Side-chain substitutions in a minibinder against a Rhodospirillales cysteine hydrolase family protein

The target was a cysteine hydrolase family protein from Rhodospirillales, or possibly one domain of it. Its binding site consisted mostly of loops, with adjoining helical residues, and mixed acidic side chains with nonpolar ones.

Target sequence: MTTALLMIDIQKAMWMEPKPPHNDQEFLKNATALLEKARAKGVPVIHIRHDGGEGDAFHEGLEGFEIRPEVAPKGSEKIVTKYHCSSFKDTGLDAELRKLGVDKLVIAGMQTDFCVDTACRVAHSLGYDVTLAEDAHTTLDNATMSAADTIAYHSGLLKDRFARFQPVAKIEFK

Starting sequence of the 75-residue minibinder: SEDRRLRRVARRYGLTEAEEEQLRRLNRRYARRAIRRGRIRAESLDKYYFSWSGYRLLRSLAAIILEERRRRERQ

The two are predicted to dock like this:
Amino acid sequence: MTTALLMIDIQKAMWMEPKPPHNDQEFLKNATALLEKARAKGVPVIHIRHDGGEGDAFHEGLEGFEIRPEVAPKGSEKIVTKYHCSSFKDTGLDAELRKLGVDKLVIAGMQTDFCVDTACRVAHSLGYDVTLAEDAHTTLDNATMSAADTIAYHSGLLKDRFARFQPVAKIEFK
Amino acid sequence: SEDRRLRRVARRYGLTEAEEEQLRRLNRRYARRAIRRGRIRAESLDKYYFSWSGYRLLRSLAAIILEERRRRERQ
Repeated sequence: MTTALLMIDIQKAMWMEPKPPHNDQEFLKNATALLEKARAKGVPVIHIRHDGGEGDAFHEGLEGFEIRPEVAPKGSEKIVTKYHCSSFKDTGLDAELRKLGVDKLVIAGMQTDFCVDTACRVAHSLGYDVTLAEDAHTTLDNATMSAADTIAYHSGLLKDRFARFQPVAKIEFK
Repeated sequence: SEDRRLRRVARRYGLTEAEEEQLRRLNRRYARRAIRRGRIRAESLDKYYFSWSGYRLLRSLAAIILEERRRRERQ
């Protein structure tokens, strides 16, 4: 029985928008702190990296594809490149987690209403015990809904149905 | 195809005809800036407009346009 940390899409292209992600500096601080806690306990860390294909700013070979240096992969930490919103669709993620004996996931990253939401729901459906780091996920404003309201709404849908929610300060890797 | 996705976003967020034209101008300006800065490839511009990044840009620009509208209406 082991826990893995999933760091989703913390890539430079997210900061190439007209506006940065909501509370981006606090998000980066919290994501970094969470990563450091996982590393201190030697739990598996898996970095999910989105490749949006030719034309997309998230495409391999472009600056936007790079994971932010604040949370850059180290040592034996795995990088799983995904081509869809789901971290699991057409990737080796589920097989890799099973090989590592992982049955619990702590999730952080972007965007709350896309890849993070999808990862929580899919992982729950696959039988993982899911915790979302409640202060280490974020998104962008859209024309009808602020990022803050989007985060609150999606958190309300996910909490206690697909994922437990805990602040980074209370997350313990054992 | 660019214009179709842009019109869909404009309709979804209730932009006026003038705001839609502003969105179109800004979308093209940001895409040209991204090419100039090497953040997307010039030969892939048509694909950019249908990409995830292109969609996010449209959403972000529409949000900015509507926030400007809300500020004007509050004054």

All structures and outcomes described here were computed, and none was measured experimentally. Each trial mutated the current lead, meaning the best binder design up to that point, and was compared with it.

1. The first trial, I40Y/W52D, changed loop residue I40, which touched target A57, and helix 4 residue W52, which lay against target F114 and hydrogen-bonded through its backbone to target D56. When these mutations were applied, binding was predicted to weaken greatly. The variant could not be placed reliably on the target. An aspartate near acidic D56 may have been repelled, although the bulkier residue 40 could also have contributed.

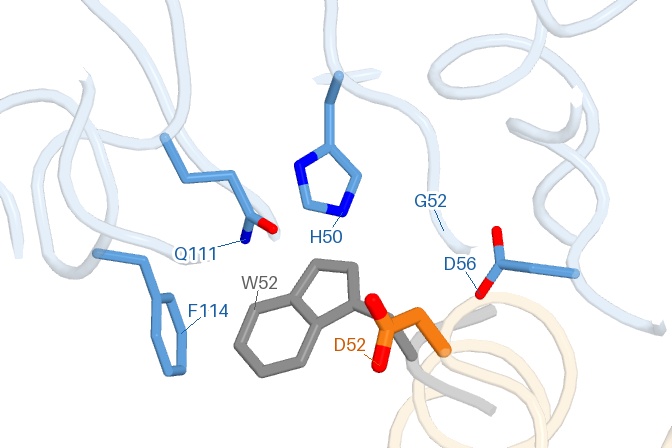
W52D overlaid on the starting pose near target D56, Q111 and F114, with the old side chain gray, the new one orange and target residues blue. Each close-up shows one of several predicted models, with close polar atoms joined by dashes; the text goes by what most predictions agree on, which may be fewer bonds.

2. Y48F/R59Q altered Y48 in helix 3, which rested on target G55, and R59 in helix 4, which touched target F114 and N142. The predicted consequence for complex formation was a gain, and both mutations were kept. F48 still met G55, while Q59 retained only N142. Shedding a hydroxyl or a charge may have eased burial, but the contacts offered no clear explanation.

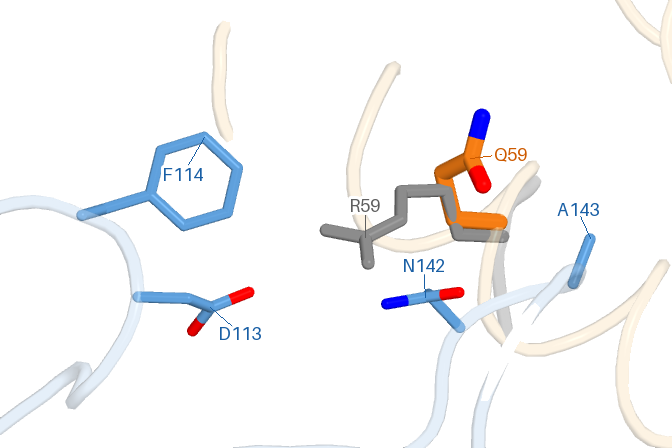
R59Q beside target D113, F114, N142 and A143.

3. W52R/R56Y replaced the tryptophan contacting target D56 and F114, along with R56 in helix 4, which hydrogen-bonded to target Q111 and touched F114. The pair neither helped nor hurt computed binding appreciably and was not retained. R52 kept the backbone bond and formed a salt bridge with target D9, but approached the target's positive K82. Y56 bonded to Q111 and nestled against target M14, F58 and L140. Charge repulsion may have offset these added contacts.

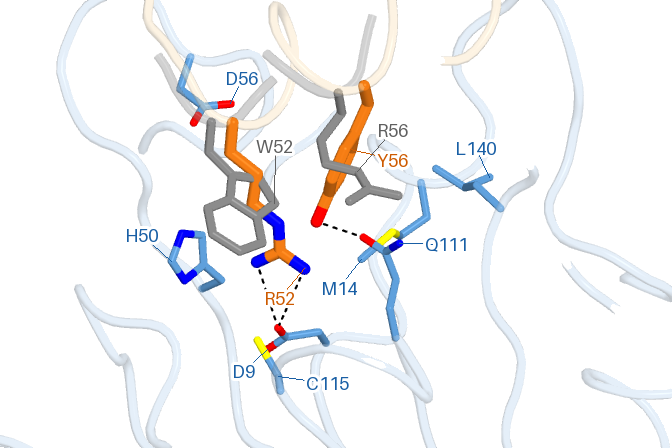
W52R/R56Y among target D9, M14, H50, D56, Q111 and L140.

4. L66I changed a helix 4 leucine lying against target A143. Carrying this mutation, the design was expected to bind more strongly than the current lead, which it replaced. I66 kept the same partner, while in helix 2, binder Y30 reached target E17, and R33 and R37 formed salt bridges with it. The benefit may therefore have been indirect, arising from how the helices were seated.

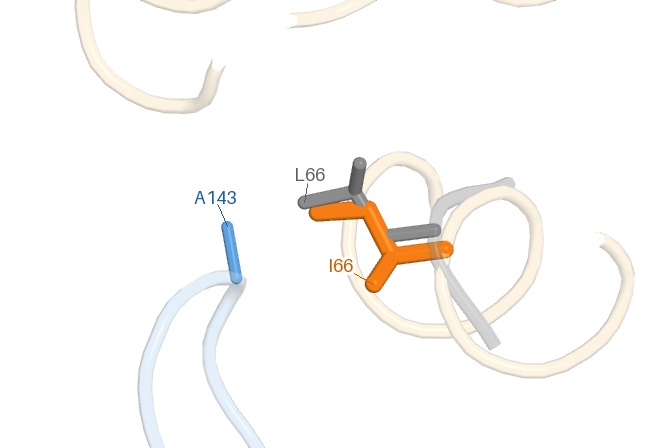
L66I next to target A143.

5. R33H replaced one of the arginines paired with target E17. With histidine in place, the modelled interaction weakened, and the mutation was discarded. H33 found no stable partner, and binder Y30 and R37 also lost E17. Histidine, shorter and mostly neutral, probably could not reproduce arginine's reach and attraction to the carboxylate.

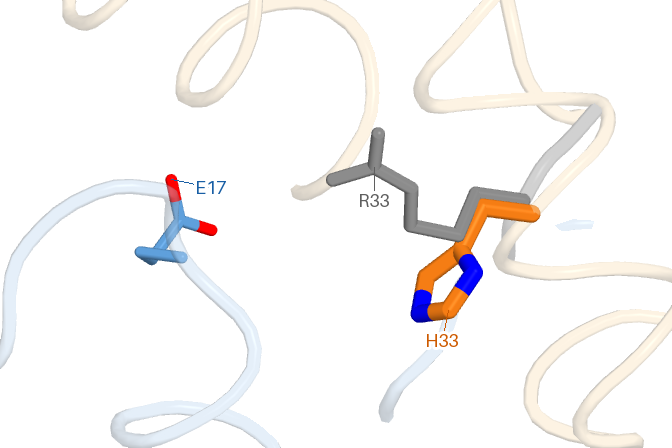
R33H next to target E17.

6. Y30K/K47R altered Y30, which lay against target E17 and P18, and K47 in helix 3, which formed a salt bridge with target E54. The computed result was a large loss of binding, so neither was kept. K30 made no lasting contact, and R47 touched E54 without the salt bridge. Aromatic rings stack well on proline, making the loss of tyrosine a plausible cost, though its effect was not isolated.

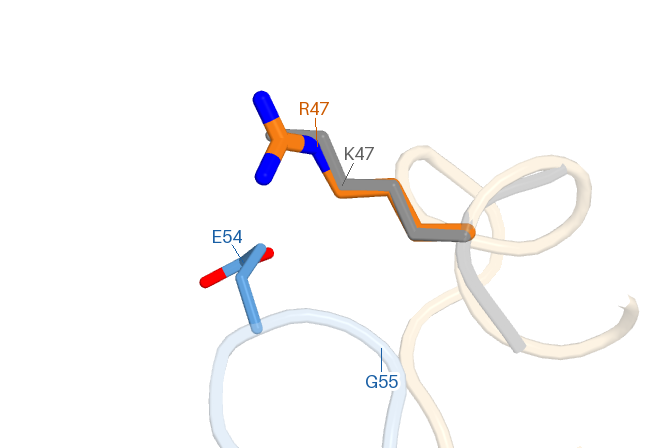
K47R beside target E54 and G55.

7. R41Y changed a loop arginine that touched target L62. On evaluation, it hurt predicted binding severely and was set aside. Y41 still met L62, but binder Y30, R33 and R37 all lost target E17. The local contact did not explain the result, which may have reflected a disturbance passed from the loop to helix 2.

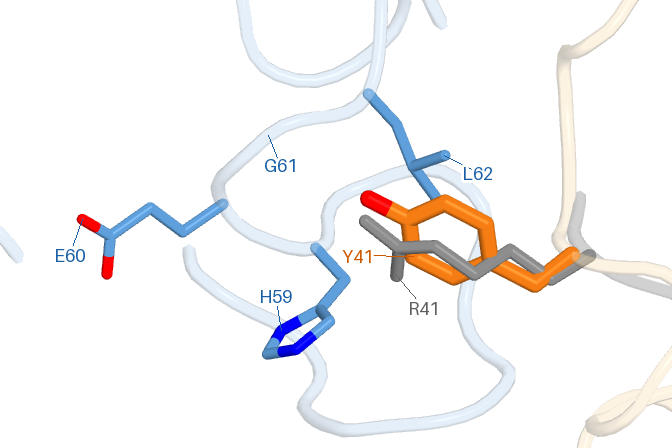
R41Y near target H59, E60, G61 and L62.

8. R33F/K47R replaced the binder's salt-bridge partners for target E17 and E54, respectively. The resulting design was predicted to be a weaker binder than the current lead and was dropped. F33 had no consistent contact, R47 again touched E54 without a salt bridge, and binder Y30 and R37 lost E17. As with histidine, the result suggested that position 33 benefited from a positive charge, although K47R may have shared the cost.

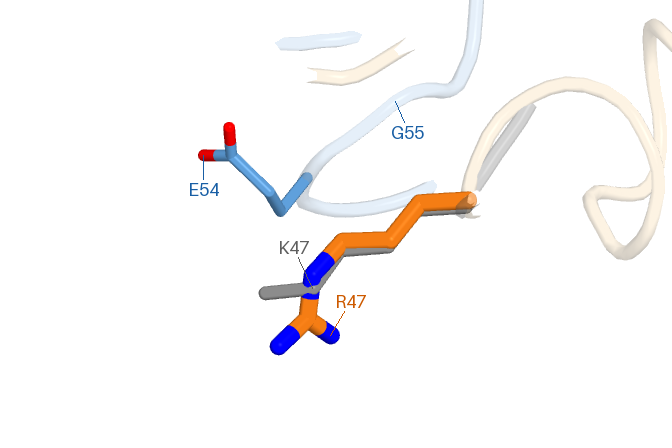
K47R with target E54 and G55.

9. G38I/W52Y changed a loop glycine that grazed target L62 and the tryptophan then contacting target D56, F58 and F114. When both were introduced, predicted binding fell sharply, and the current lead stood. I38 reached target M16 and A57, while Y52 preserved the tryptophan's contacts and added a hydrogen bond to target Q111. However, the salt bridges to target E17 disappeared. Replacing glycine may have strained the loop, outweighing the local additions.

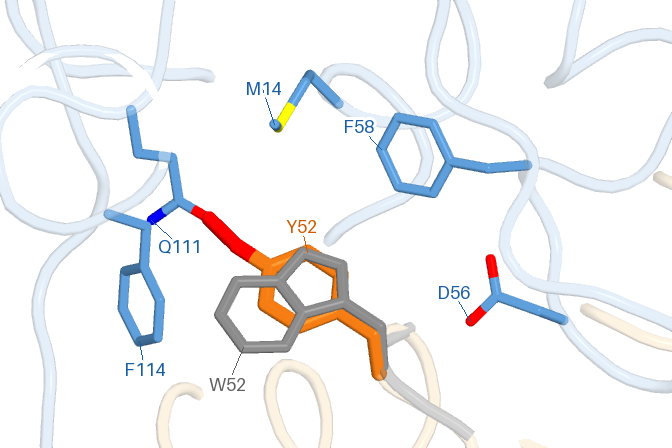
W52Y among target M14, D56, F58, Q111 and F114.

10. W52H/A63V altered the same tryptophan and A63 in helix 4, which touched target N142. The modelled effect on complex formation was a loss, and the pair was rejected. V63 extended its contacts to target D141 and A143, whereas H52 kept the backbone bond to target D56 but lost F58 and F114. Its smaller ring probably covered these target phenylalanines less well.

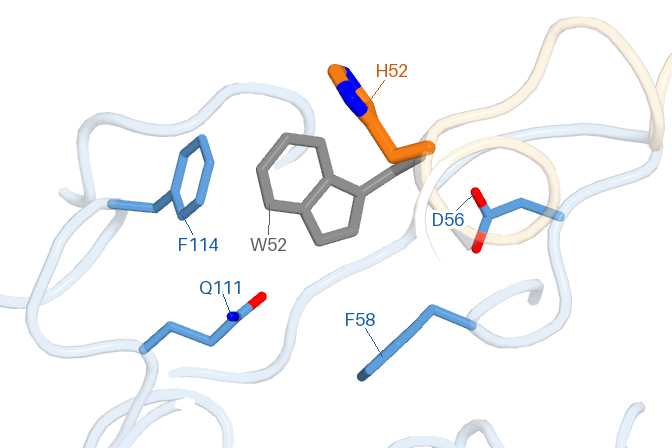
W52H near target D56, F58, Q111 and F114.

11. R39Y/S60Q changed loop residue R39, which only brushed target K12, M16, A57, L62 and E63, and S60 in helix 4, which touched target P18. The pair helped predicted binding and was carried forward. Y39 settled against target K12, A13, M16, E63 and G64, while Q60 kept P18 and hydrogen-bonded to the backbone of target K19. The ring apparently fitted a surface that arginine covered loosely, and glutamine offered more reach than serine.

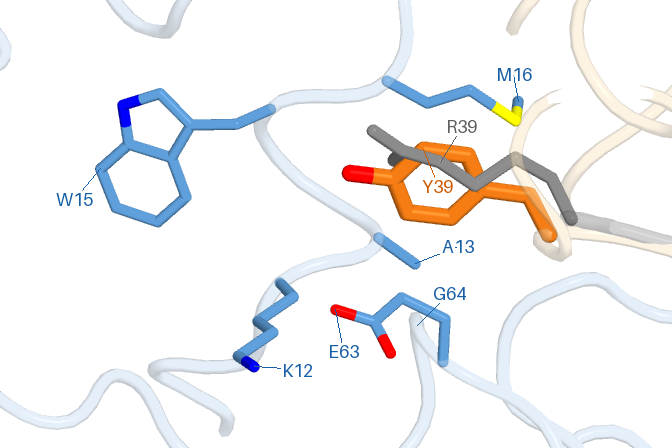
R39Y among target K12, A13, W15, M16, E63 and G64.

12. Y39R removed that ring from the target surface around A13 and M16 while leaving binder Q60 in place. Carrying the reversion, the design was expected to bind more weakly than the current lead, so tyrosine stayed. R39 touched only M16, and helix 2 lost target E17, which paired with binder R56 instead. This single change indicated that Y39 contributed in its own right, probably through broader packing.

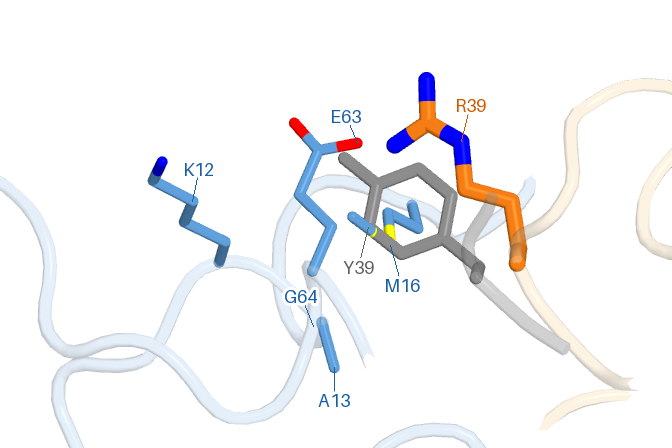
Y39R near target K12, A13, M16, E63 and G64.

13. R56D/A63D replaced R56, which hydrogen-bonded to target Q111 and touched L140, and A63, which touched target N142. With both aspartates present, computed binding weakened greatly, and neither was kept. Neither held a stable contact, and the binder shifted, losing contacts with target E54, A57 and A143. Short, negative side chains probably suited this partly nonpolar, partly acidic surface poorly.

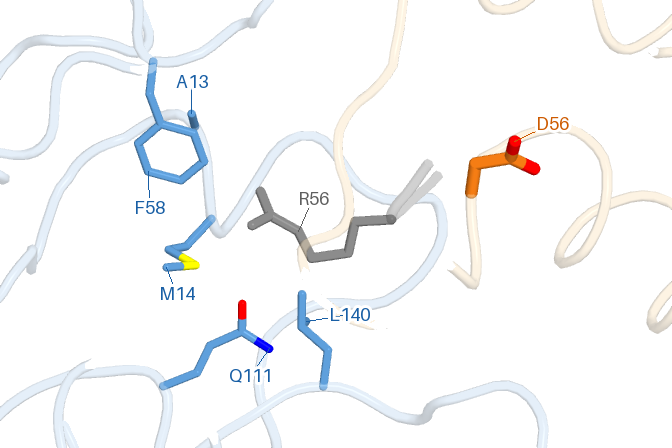
R56D near target A13, M14, F58, Q111 and L140.

14. Y13H/R37A altered Y13 in helix 1, which touched target A143, and R37, which formed a salt bridge with target E17. The predicted consequence was a gain in binding, and both mutations entered the current lead. H13 contacted target A143 and T144, binder Q59 regained target N142, and A37 had no persistent partner. With binder R33 still paired to E17, R37 may have been dispensable, but neither mutation could be credited alone.

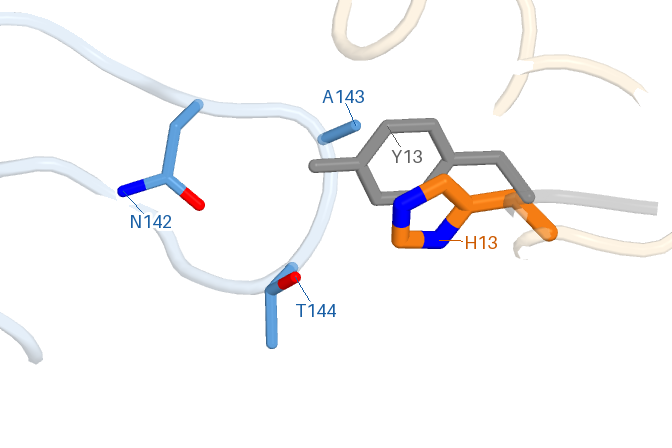
Y13H beside target N142, A143 and T144.

15. Y39R/Q60R replaced the tyrosine lying on target K12, A13, M16 and G64, and the glutamine contacting target P18, L140 and the K19 backbone. The combination hurt modelled binding and was discarded. R39 hydrogen-bonded to the K12 backbone, while R60 bonded to the backbones of M16 and K19 but left P18. These polar contacts apparently did not compensate for the lost packing, consistent with trial 12.

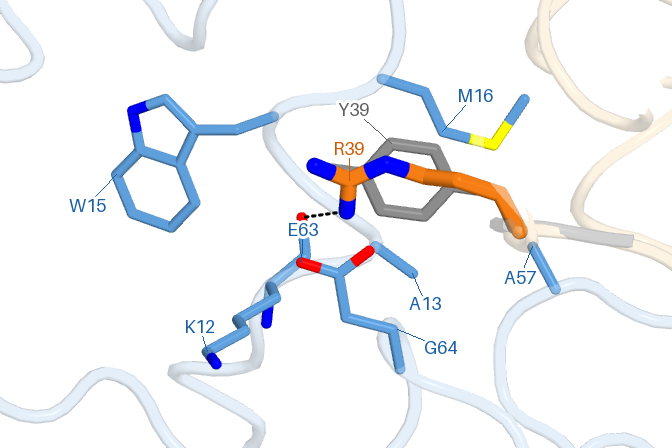
Y39R among target K12, A13, M16, A57, E63 and G64.

16. H13Q changed the histidine resting on target A143 and T144. Carrying glutamine, the design was predicted to bind about as well as the current lead, and histidine was retained. Q13 touched A143 and hydrogen-bonded to T144, suggesting that either polar side chain could serve there.

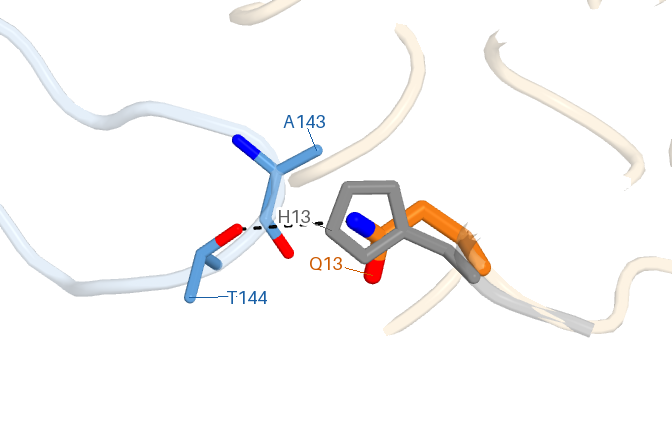
H13Q beside target A143 and T144.

The best design came from trial 14 and carried Y13H/R37A/R39Y/Y48F/R59Q/S60Q/L66I. It was predicted to bind far better than the starting design, and its interface was modelled with confidence.

Final sequence: SEDRRLRRVARRHGLTEAEEEQLRRLNRRYARRAIRAGYIRAESLDKFYFSWSGYRLLQQLAAIIIEERRRRERQ

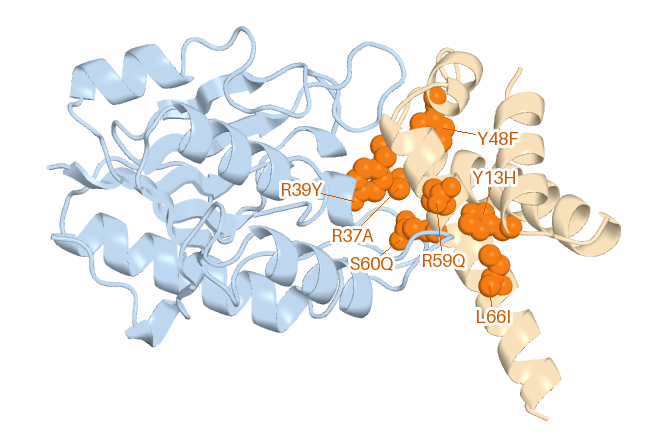
The final complex, with the target pale blue, the binder pale orange and side chains that differ from the start as orange spheres.

Overall, the predictions favored a binder anchored by helix 4, with W52 against target F114 and the unvaried S53 hydrogen-bonded to target D56 and A57. Around this anchor, they favored tyrosine at 39 for the target surface near M16, a long positive side chain at 33 for target E17, arginine over tyrosine at 41, and isoleucine over leucine at 66. Paired mutations gave less direct support for an aromatic ring at 30, lysine at 47 and glutamine at 60, while position 13 accepted histidine or glutamine. The predictions disfavored variants with aspartate on the contact face of helix 4, as well as the one combining a bulky residue at 38 with tyrosine at 52. Added local contacts were not rewarded when helix 2 also lost its hold on target E17.